# Designing a nanobody against ribosomal protein uL23

The target is large ribosomal subunit protein uL23 from the Terrabacteria group.

Target sequence: MNIHEIIRRPILTEKSVRGNEAGKYTFEVAPGANKLAVKQAVEGIFSVQVRKVNVINIPGRVRRRGRYTYTSARMRKAIVTLAPGQKIDLESLT

Starting nanobody, numbered sequentially along the chain: QVQLQESGGGLVQPGGSLRLSCAASGTSVGRYAMGWYRQAPGKERELVASIFGNGKPDYAESVEGRFTISRDNVKNTLYLQMNSLKPEDTAMYYCRDFGYFSWGQGTQVTVSS

Backbone model:
């Protein structure tokens, strides 16, 4: 898997944006991406030092459309904690 | 806001050369990793070349030795020099900034005799 394909998009919610103030940044990542792969991708893409990575699988949710149900897509996300004094430009992520 | 504009595409004979340009605005081309993707008709978009913030390039095996990625911080432009072009290089080529998750609109490259 190419490291440029590991980080898919930023996740910008009220909770994740608050984390940015503490040097934590949340991304959707490729299925099967491990902590080391995410760390290397973030460091290479953003030219930052990563202190910690937590990866989380978000299960699909059952949803209704009309008279049938379906399961929404699963997502893998990563919460990346940068070394002290490092940041990613929030304006660039909007 | 970041905007990327590609240019330099066109029609060229097999064995020929082209240089693609990607003019950036709203950012510096040296700030984050950037790259070139291509998409041929009926195929998925694929990464062709990338350049990391430290200047290290990386290439798809299919183009290594023939393509060179570079950037010019004065002109704020990313380049893709394409040599020894083959018909299979025919595609729409897209500039990408990985840090801003931004795409250009694409420039067409057509290689045919």
């Amino acid at each position: 898997m190419n490291i440029h394909e590991i980080i898919r998009r930023p996740i910008l919610t009220e909770k994740s944006v608050r984390g940015n103030e503490a040097g934590k940044y949340t991304f959707e990542v490729a299925p099967g991406a491990n902590k080391l792969a995410v760390k290397q991708a973030v460091e290479g893409i953003f030219s930052v030092q990563v202190r910690k990575v937590n990866v989380i699988n978000i299960p699909g949710r059952v949803r209704r459309r009309g008279r049938y149900t379906y399961t929404s897509a699963r997502m893998r996300k990563a919460i990346v904690t940068l070394a002290p004094g490092q940041k990613i430009d929030l304006e660039s992520l909007t | 806001q970041v905007q990327l504009q590609e240019s330099g595409g066109g029609l060229v004979q097999p064995g020929g050369s082209l240089r693609l340009s990607c003019a950036a605005s709203g950012t510096s081309v040296g700030r984050y990793a950037m790259g070139w993707y291509r998409q041929a008709p009926g195929k998925e978009r694929e990464l062709v070349a990338s350049i990391f913030g430290n200047g290290k390039p990386d290439y798809a095996e299919s183009v290594e030795g023939r393509f060179t990625i570079s950037r010019d911080n004065v002109k704020n432009t990313l380049y893709l020099q394409m040599n020894s072009l083959k018909p299979e290089d025919t595609a729409m080529y897209y500039c990408r900034d990985f840090g801003y998750f931004s795409w250009g609109q694409g420039t067409q490259v057509t290689v045919s005799s």

All structures and binding effects here are predicted by computation, not measured in a laboratory.

## Step 1

Problem: The binder's Tyr32, in CDR1, rests against target Ile45 and Phe46. Does p.Tyr32Thr cost us anything in predicted binding?

Solution: Yes, a great deal, and no reliable bound arrangement emerges. Threonine is probably too short to cover these hydrophobic helix residues.

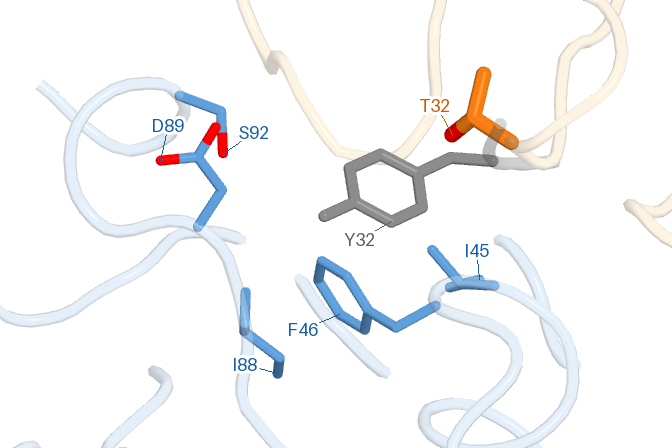
p.Tyr32Thr, overlaid on the earlier complex near Ile45 and Phe46, with the old side chain gray, the new one orange and target residues blue. Here and below, any dashes link polar atoms that lie close in one sampled model; some don't hold up in repeat predictions, and the text doesn't count them.

## Step 2

Problem: Could p.Tyr32Asn, at that same contact with target Ile45 and Phe46, cost the binder some of its grip?

Solution: Yes, the predicted grip loosens sharply, and the binder's placement is again uncertain. Both small polar substitutes fare badly, suggesting that the patch needs a broad ring.

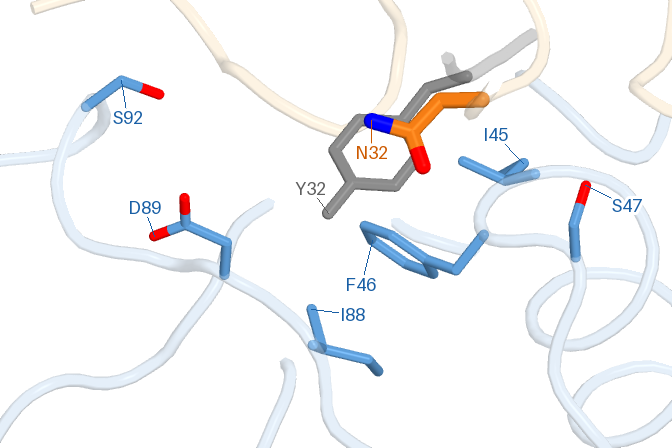
p.Tyr32Asn near target Ile45 and Phe46.

## Step 3

Problem: The binder's Tyr100, in CDR3, lies against target Ser92. Does p.Tyr100Asn make the association less stable?

Solution: No, it is predicted to become more stable, and this becomes the working design. Asn100 only grazes target Ser92 and Leu93, so added contact does not explain the gain. A compact polar group may simply fit better beside the serine.

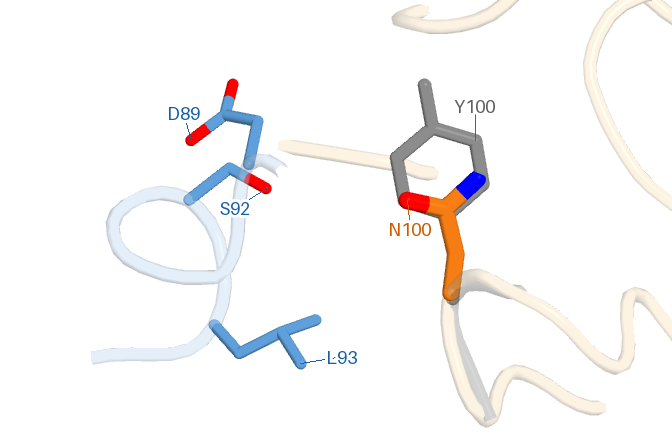
p.Tyr100Asn near target Asp89, Ser92 and Leu93.

## Step 4

Problem: In CDR1, Arg31 now just brushes target Phe46, Ser47 and Asp89, while Ala33 packs and forms a backbone-to-backbone hydrogen bond with target Ile45. Pro57, in CDR2, has no lasting contact. Do p.Arg31Lys, p.Ala33Lys and p.Pro57Ile together cost us binding?

Solution: No, predicted binding improves, and all three join the working design. Lys31 forms a salt bridge with target Asp89, Lys33 adds a hydrogen bond to target His4 while retaining the Ile45 contacts, and Ile57 remains unengaged.

Target Glu5 gains a hydrogen bond from binder Tyr37 and a salt bridge from binder Arg96, while binder Ser50 loses its hold on target His4 and binder Phe52 leaves target Ile3. The new polar links plausibly outweigh these losses, but no single replacement can take the credit.

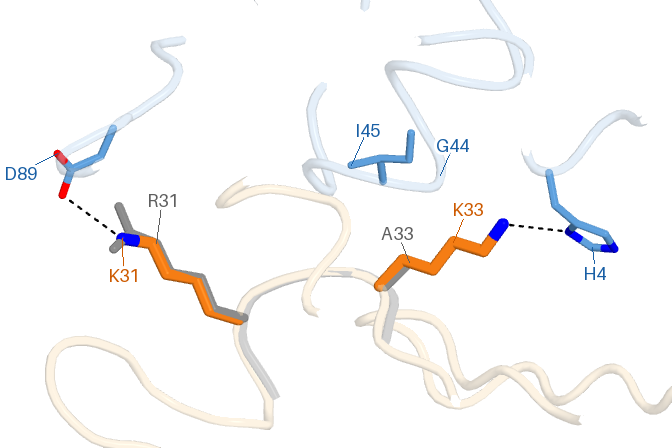
p.Arg31Lys and p.Ala33Lys with target His4, Ile45 and Asp89.

## Step 5

Problem: The binder's Ser50, in CDR2, now makes only faint contact with target His4. Could p.Ser50Lys weaken the grip?

Solution: Yes, the predicted grip is far weaker, with no dependable placement. A long, charged side chain may crowd His4, which binder Lys33 already engages.

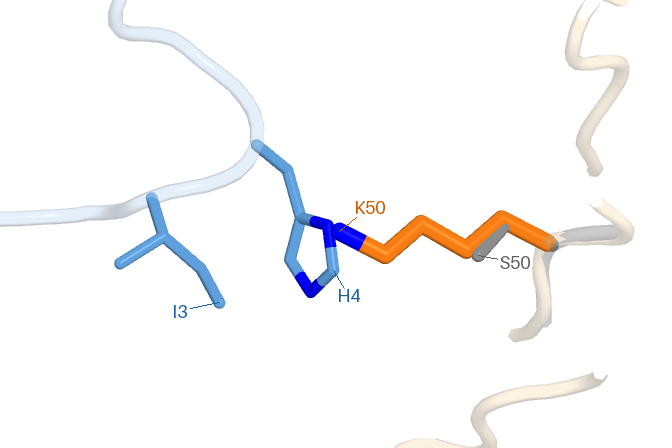
p.Ser50Lys, overlaid on the earlier complex near target Ile3 and His4.

## Step 6

Problem: The binder's Arg96, in CDR3, forms a salt bridge with target Glu5. Does p.Arg96Thr destabilize the association?

Solution: Yes, predicted stability falls steeply. Thr96 makes no sustained contact, and the bridge from binder Lys31 to target Asp89 also disappears. Threonine lacks arginine's reach and charge, and losing that anchor may unsettle the wider interface.

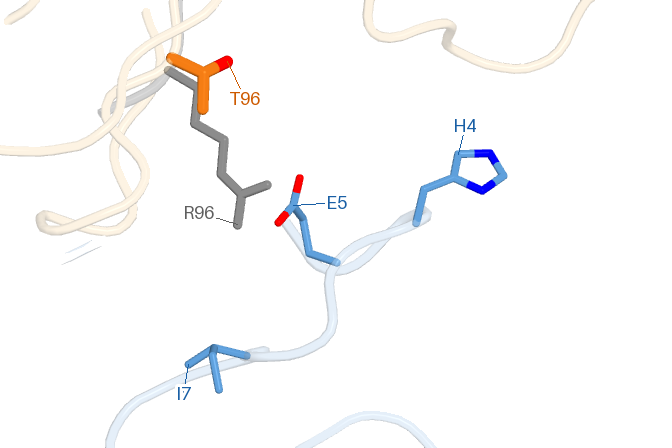
p.Arg96Thr near target His4, Glu5 and Ile7.

## Step 7

Problem: The binder's Lys33 hydrogen-bonds to target His4 and holds target Ile45 through packing and a backbone bond. Does p.Lys33Leu cost us binding?

Solution: No, predicted binding roughly holds, and the working design keeps lysine. Leu33 preserves the Ile45 contacts but not the His4 bond, and both links to target Glu5 vanish. Binder Ser50 regains its bond to His4 and Phe52 returns to target Ile3, perhaps compensating.

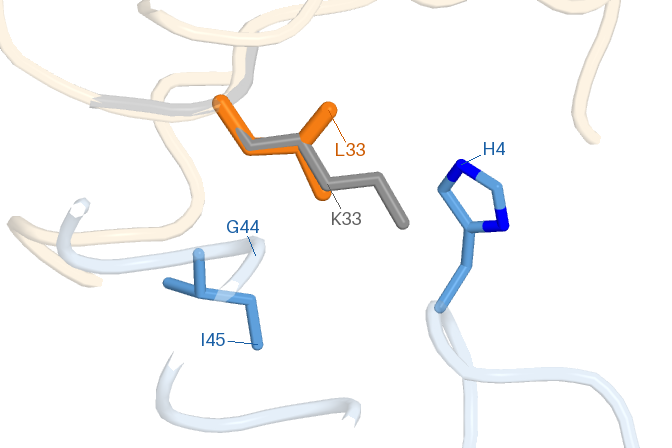
p.Lys33Leu with target His4, Gly44 and Ile45.

## Step 8

Problem: The binder's Asp58, in CDR2, lightly touches target His4. Could p.Asp58Val loosen the grip?

Solution: Yes, the modelled grip loosens greatly. Val58 has no stable contact, but so small a lost touch hardly explains the result. Aspartate may favor the histidine electrostatically or support the binder's own structure.

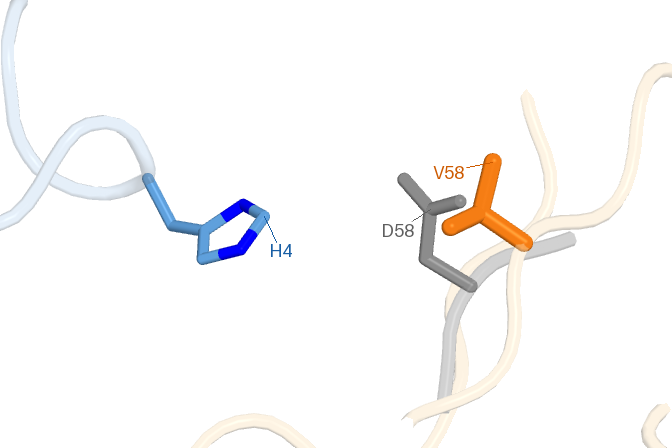
p.Asp58Val near target His4.

## Step 9

Problem: The binder's Phe98, in CDR3, sits against target Ile45. Does p.Phe98Pro make the association less stable?

Solution: Yes, it is predicted to be much less stable, and the complex cannot be modelled with confidence. Proline removes the aromatic surface and restricts the backbone, and either change could be responsible.

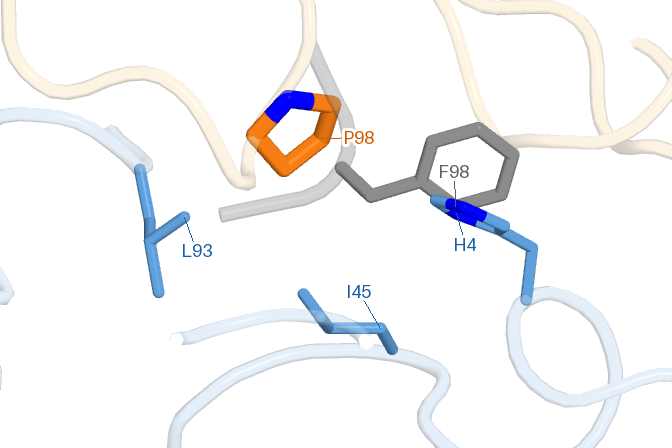
p.Phe98Pro near target His4, Ile45 and Leu93.

## Step 10

Problem: The binder's Lys33 still links target His4 and Ile45. Does p.Lys33Arg, which keeps the charge, cost us binding?

Solution: Yes, the predicted loss is large. Arg33 retains the Ile45 contacts but drops the His4 bond. Leucine dropped it too at little cost, so arginine's bulkier tip may be an additional problem.

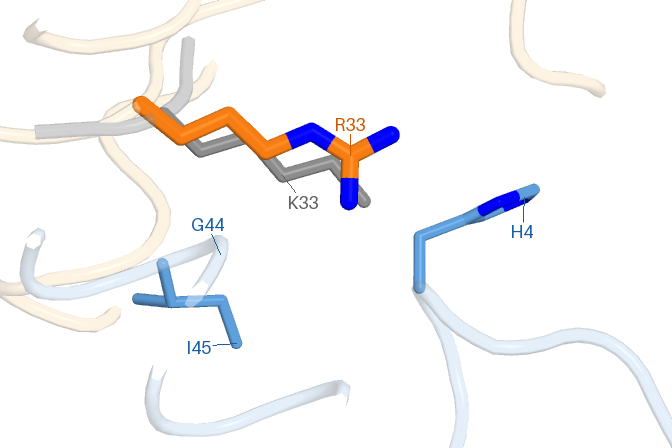
p.Lys33Arg with target His4, Gly44 and Ile45.

## Step 11

Problem: The binder's Gly26, in CDR1, makes no regular contact with the target. Could p.Gly26Thr cost some grip?

Solution: No, the predicted grip stays about as before, and the replacement is not kept. Thr26 also stays clear of the target. Binder Lys31 trades its salt bridge with target Asp89 for a backbone hydrogen bond to target Ser47, apparently an even exchange.

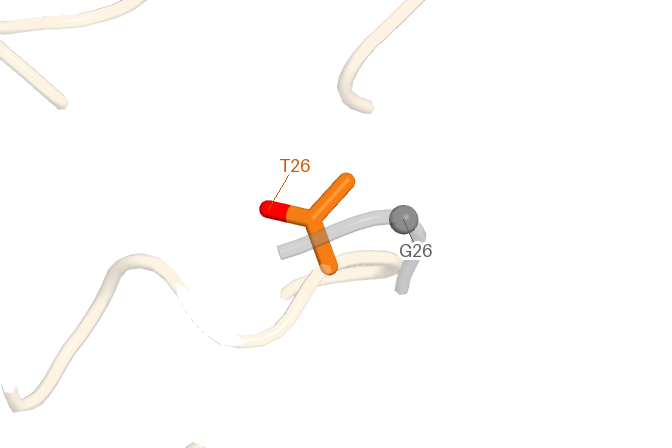
p.Gly26Thr, with no target residue close enough to be drawn.

## Step 12

Problem: The binder's Phe52, in CDR2, lies against target Gly44. Does p.Phe52Tyr destabilize the association?

Solution: No, predicted stability rises, and Tyr52 enters the working design. It covers the same glycine, whose lack of a side chain lets a flat ring approach the helix. No new contact explains the gain, though the hydroxyl may suit a partly exposed position.

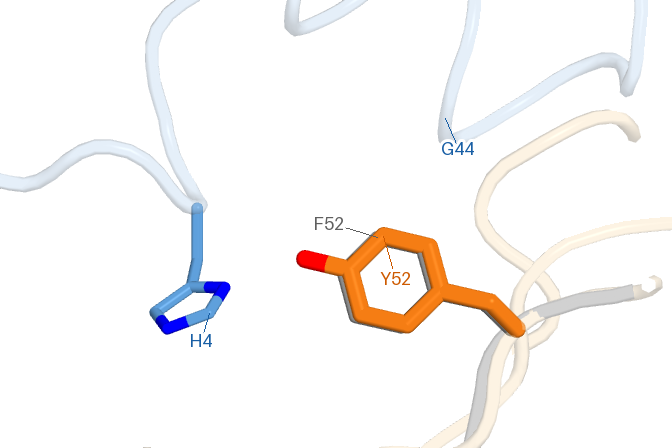
p.Phe52Tyr with target His4 and Gly44.

## Step 13

Problem: The binder's Ser50 still just grazes target His4. Does p.Ser50Arg cost us binding?

Solution: Yes, predicted binding drops heavily, and no trustworthy arrangement is found. As with lysine, the likely trouble is too much length or positive charge beside His4.

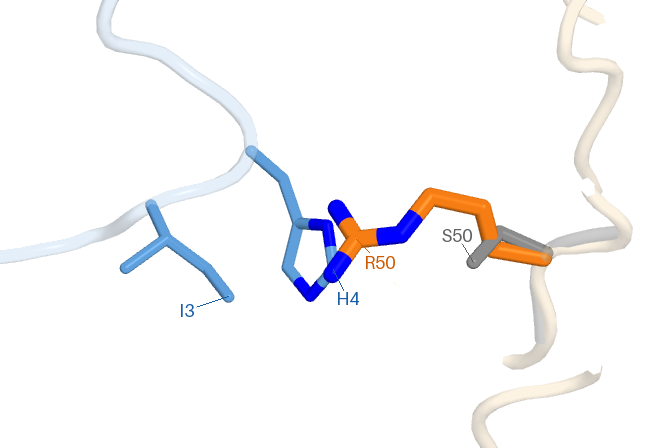
p.Ser50Arg, overlaid on the earlier complex near target Ile3 and His4.

## Step 14

Problem: The binder's Asp58 keeps its slight contact with target His4. Could p.Asp58Leu weaken the grip?

Solution: Yes, the predicted grip weakens drastically, leaving the binder's position unresolved. Two hydrophobic substitutes have now fared poorly, which suggests that aspartate's charge or polarity matters.

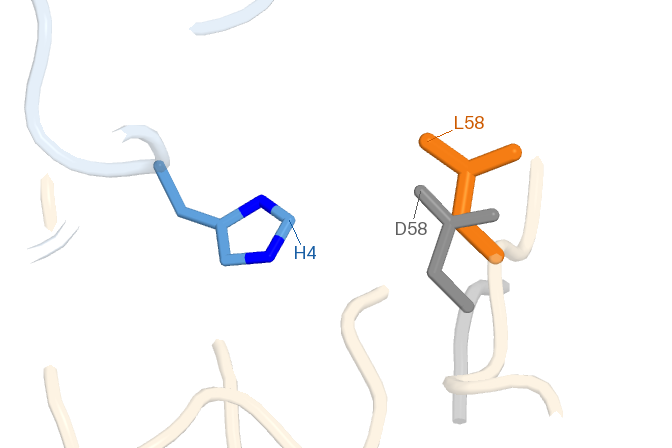
p.Asp58Leu near target His4.

## Step 15

Problem: Binder Lys33 engages target His4 and Ile45, Tyr52 covers target Gly44, and Asn100 now hydrogen-bonds to target Ser92. Do p.Lys33Leu, p.Tyr52Phe and p.Asn100Tyr together make the association less stable?

Solution: Yes, predicted stability declines, and the working design stands. Leu33 keeps only the Ile45 contacts, Phe52 stays on Gly44, and Tyr100 bonds to target Asp89 while resting against Glu91 and Ser92.

Binder Tyr32 gains a hydrogen bond to the Asp89 backbone and Ser50 one to His4, but both links to target Glu5 go. The new bonds seem not to repay the losses, though the three effects cannot be separated here.

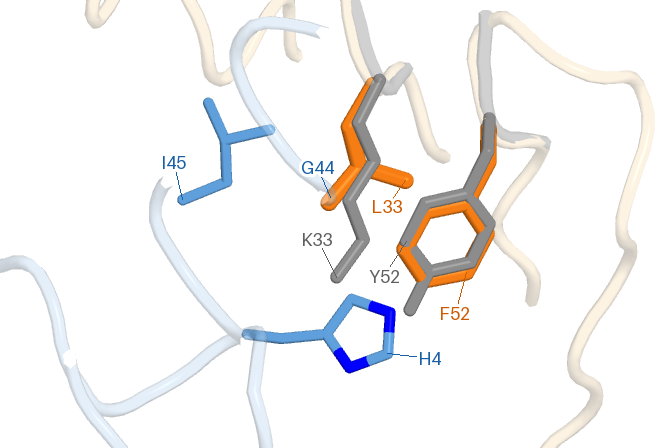
p.Lys33Leu and p.Tyr52Phe with target His4, Gly44 and Ile45.

## Step 16

Problem: The binder's Tyr52 rests on target Gly44. Does p.Tyr52Asn cost us binding?

Solution: Yes, predicted binding falls. Asn52 still reaches Gly44, but the binder shifts, and its Lys33, Leu47 and Phe98 all lose contact with target His4. The ring probably helps seat the binder in a way that polarity alone cannot.

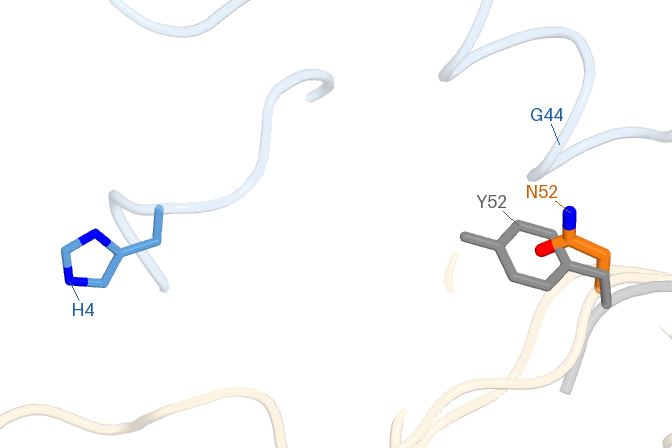
p.Tyr52Asn with target His4 and Gly44.

## Step 17

Problem: With Tyr52 in place, binder Lys33 contacts target His4 and Ile45. Could p.Lys33Leu alone cost some grip now?

Solution: Yes, the predicted grip loosens, so lysine stays. Leu33 again holds Ile45 while the His4 bond and both Glu5 links disappear. Unlike in step 7, binder residues 50 and 52 gain nothing in return, which may explain the difference.

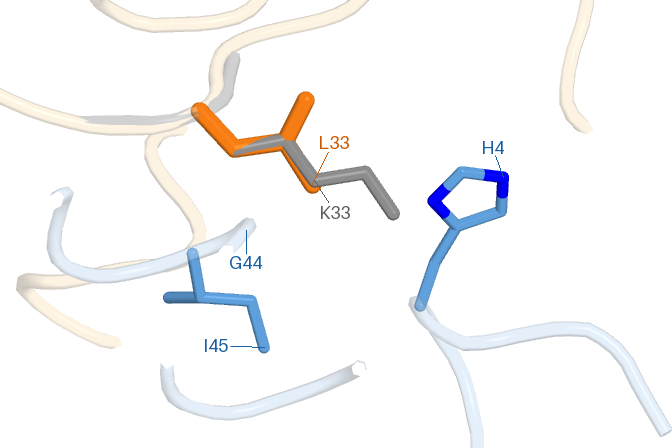
p.Lys33Leu with target His4, Gly44 and Ile45.

## Step 18

Problem: The binder's Asn100 hydrogen-bonds to target Ser92. Does p.Asn100Leu make the association less stable?

Solution: Yes, it is predicted to be far less stable, with no convincing bound arrangement. Leucine is close to asparagine in size but, unlike asparagine or tyrosine, has no side-chain group for hydrogen bonding, so polarity probably matters here.

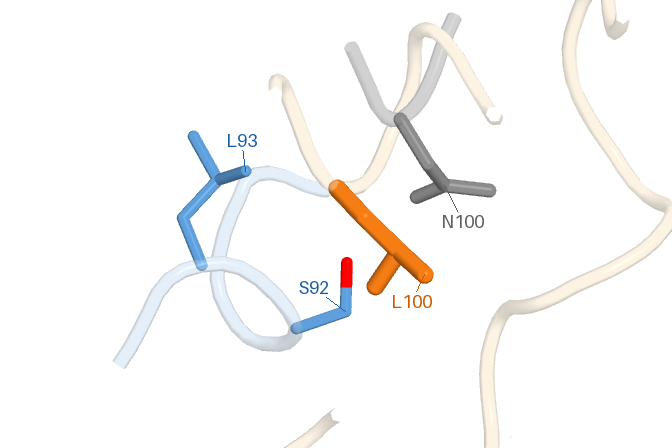
p.Asn100Leu near target Ser92 and Leu93.

## The final design and what the target wants

The best design is the one from step 12, carrying p.Arg31Lys, p.Ala33Lys, p.Phe52Tyr, p.Pro57Ile and p.Tyr100Asn. It is predicted to bind far better than the starting nanobody, with a confidently modelled interface.

Final sequence: QVQLQESGGGLVQPGGSLRLSCAASGTSVGKYKMGWYRQAPGKERELVASIYGNGKIDYAESVEGRFTISRDNVKNTLYLQMNSLKPEDTAMYYCRDFGNFSWGQGTQVTVSS

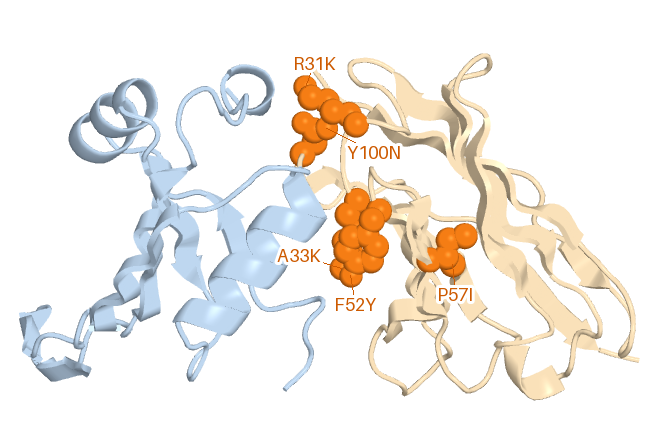
The whole final complex, with the target pale blue, the binder pale orange and side chains that differ from the start as orange spheres.

The predictions favor aromatic rings over the target's Gly44, Ile45 and Phe46: tyrosine at binder positions 32 and 52, and phenylalanine at 98. Binder Phe101 spans target Ile7 to Pro10, Phe27, Phe46 and Leu93 and looks central, although no replacement tests it.

Around this core, they favor well-placed polar groups. Binder Arg96 and framework Tyr37 hold target Glu5, and Asn100 bonds to target Ser92. Binder Lys33 bonds to target His4, against which framework Leu47 packs, and appears to support the Glu5 links. The bridge from binder Lys31 to target Asp89 seems more exchangeable.

The predictions argue against small polar residues at binder positions 32 and 52, long positive ones at 50, and hydrophobic substitutes for Asp58. They also disfavor arginine at 33, leucine at 33 alongside Tyr52, threonine at 96, proline at 98 and leucine at 100.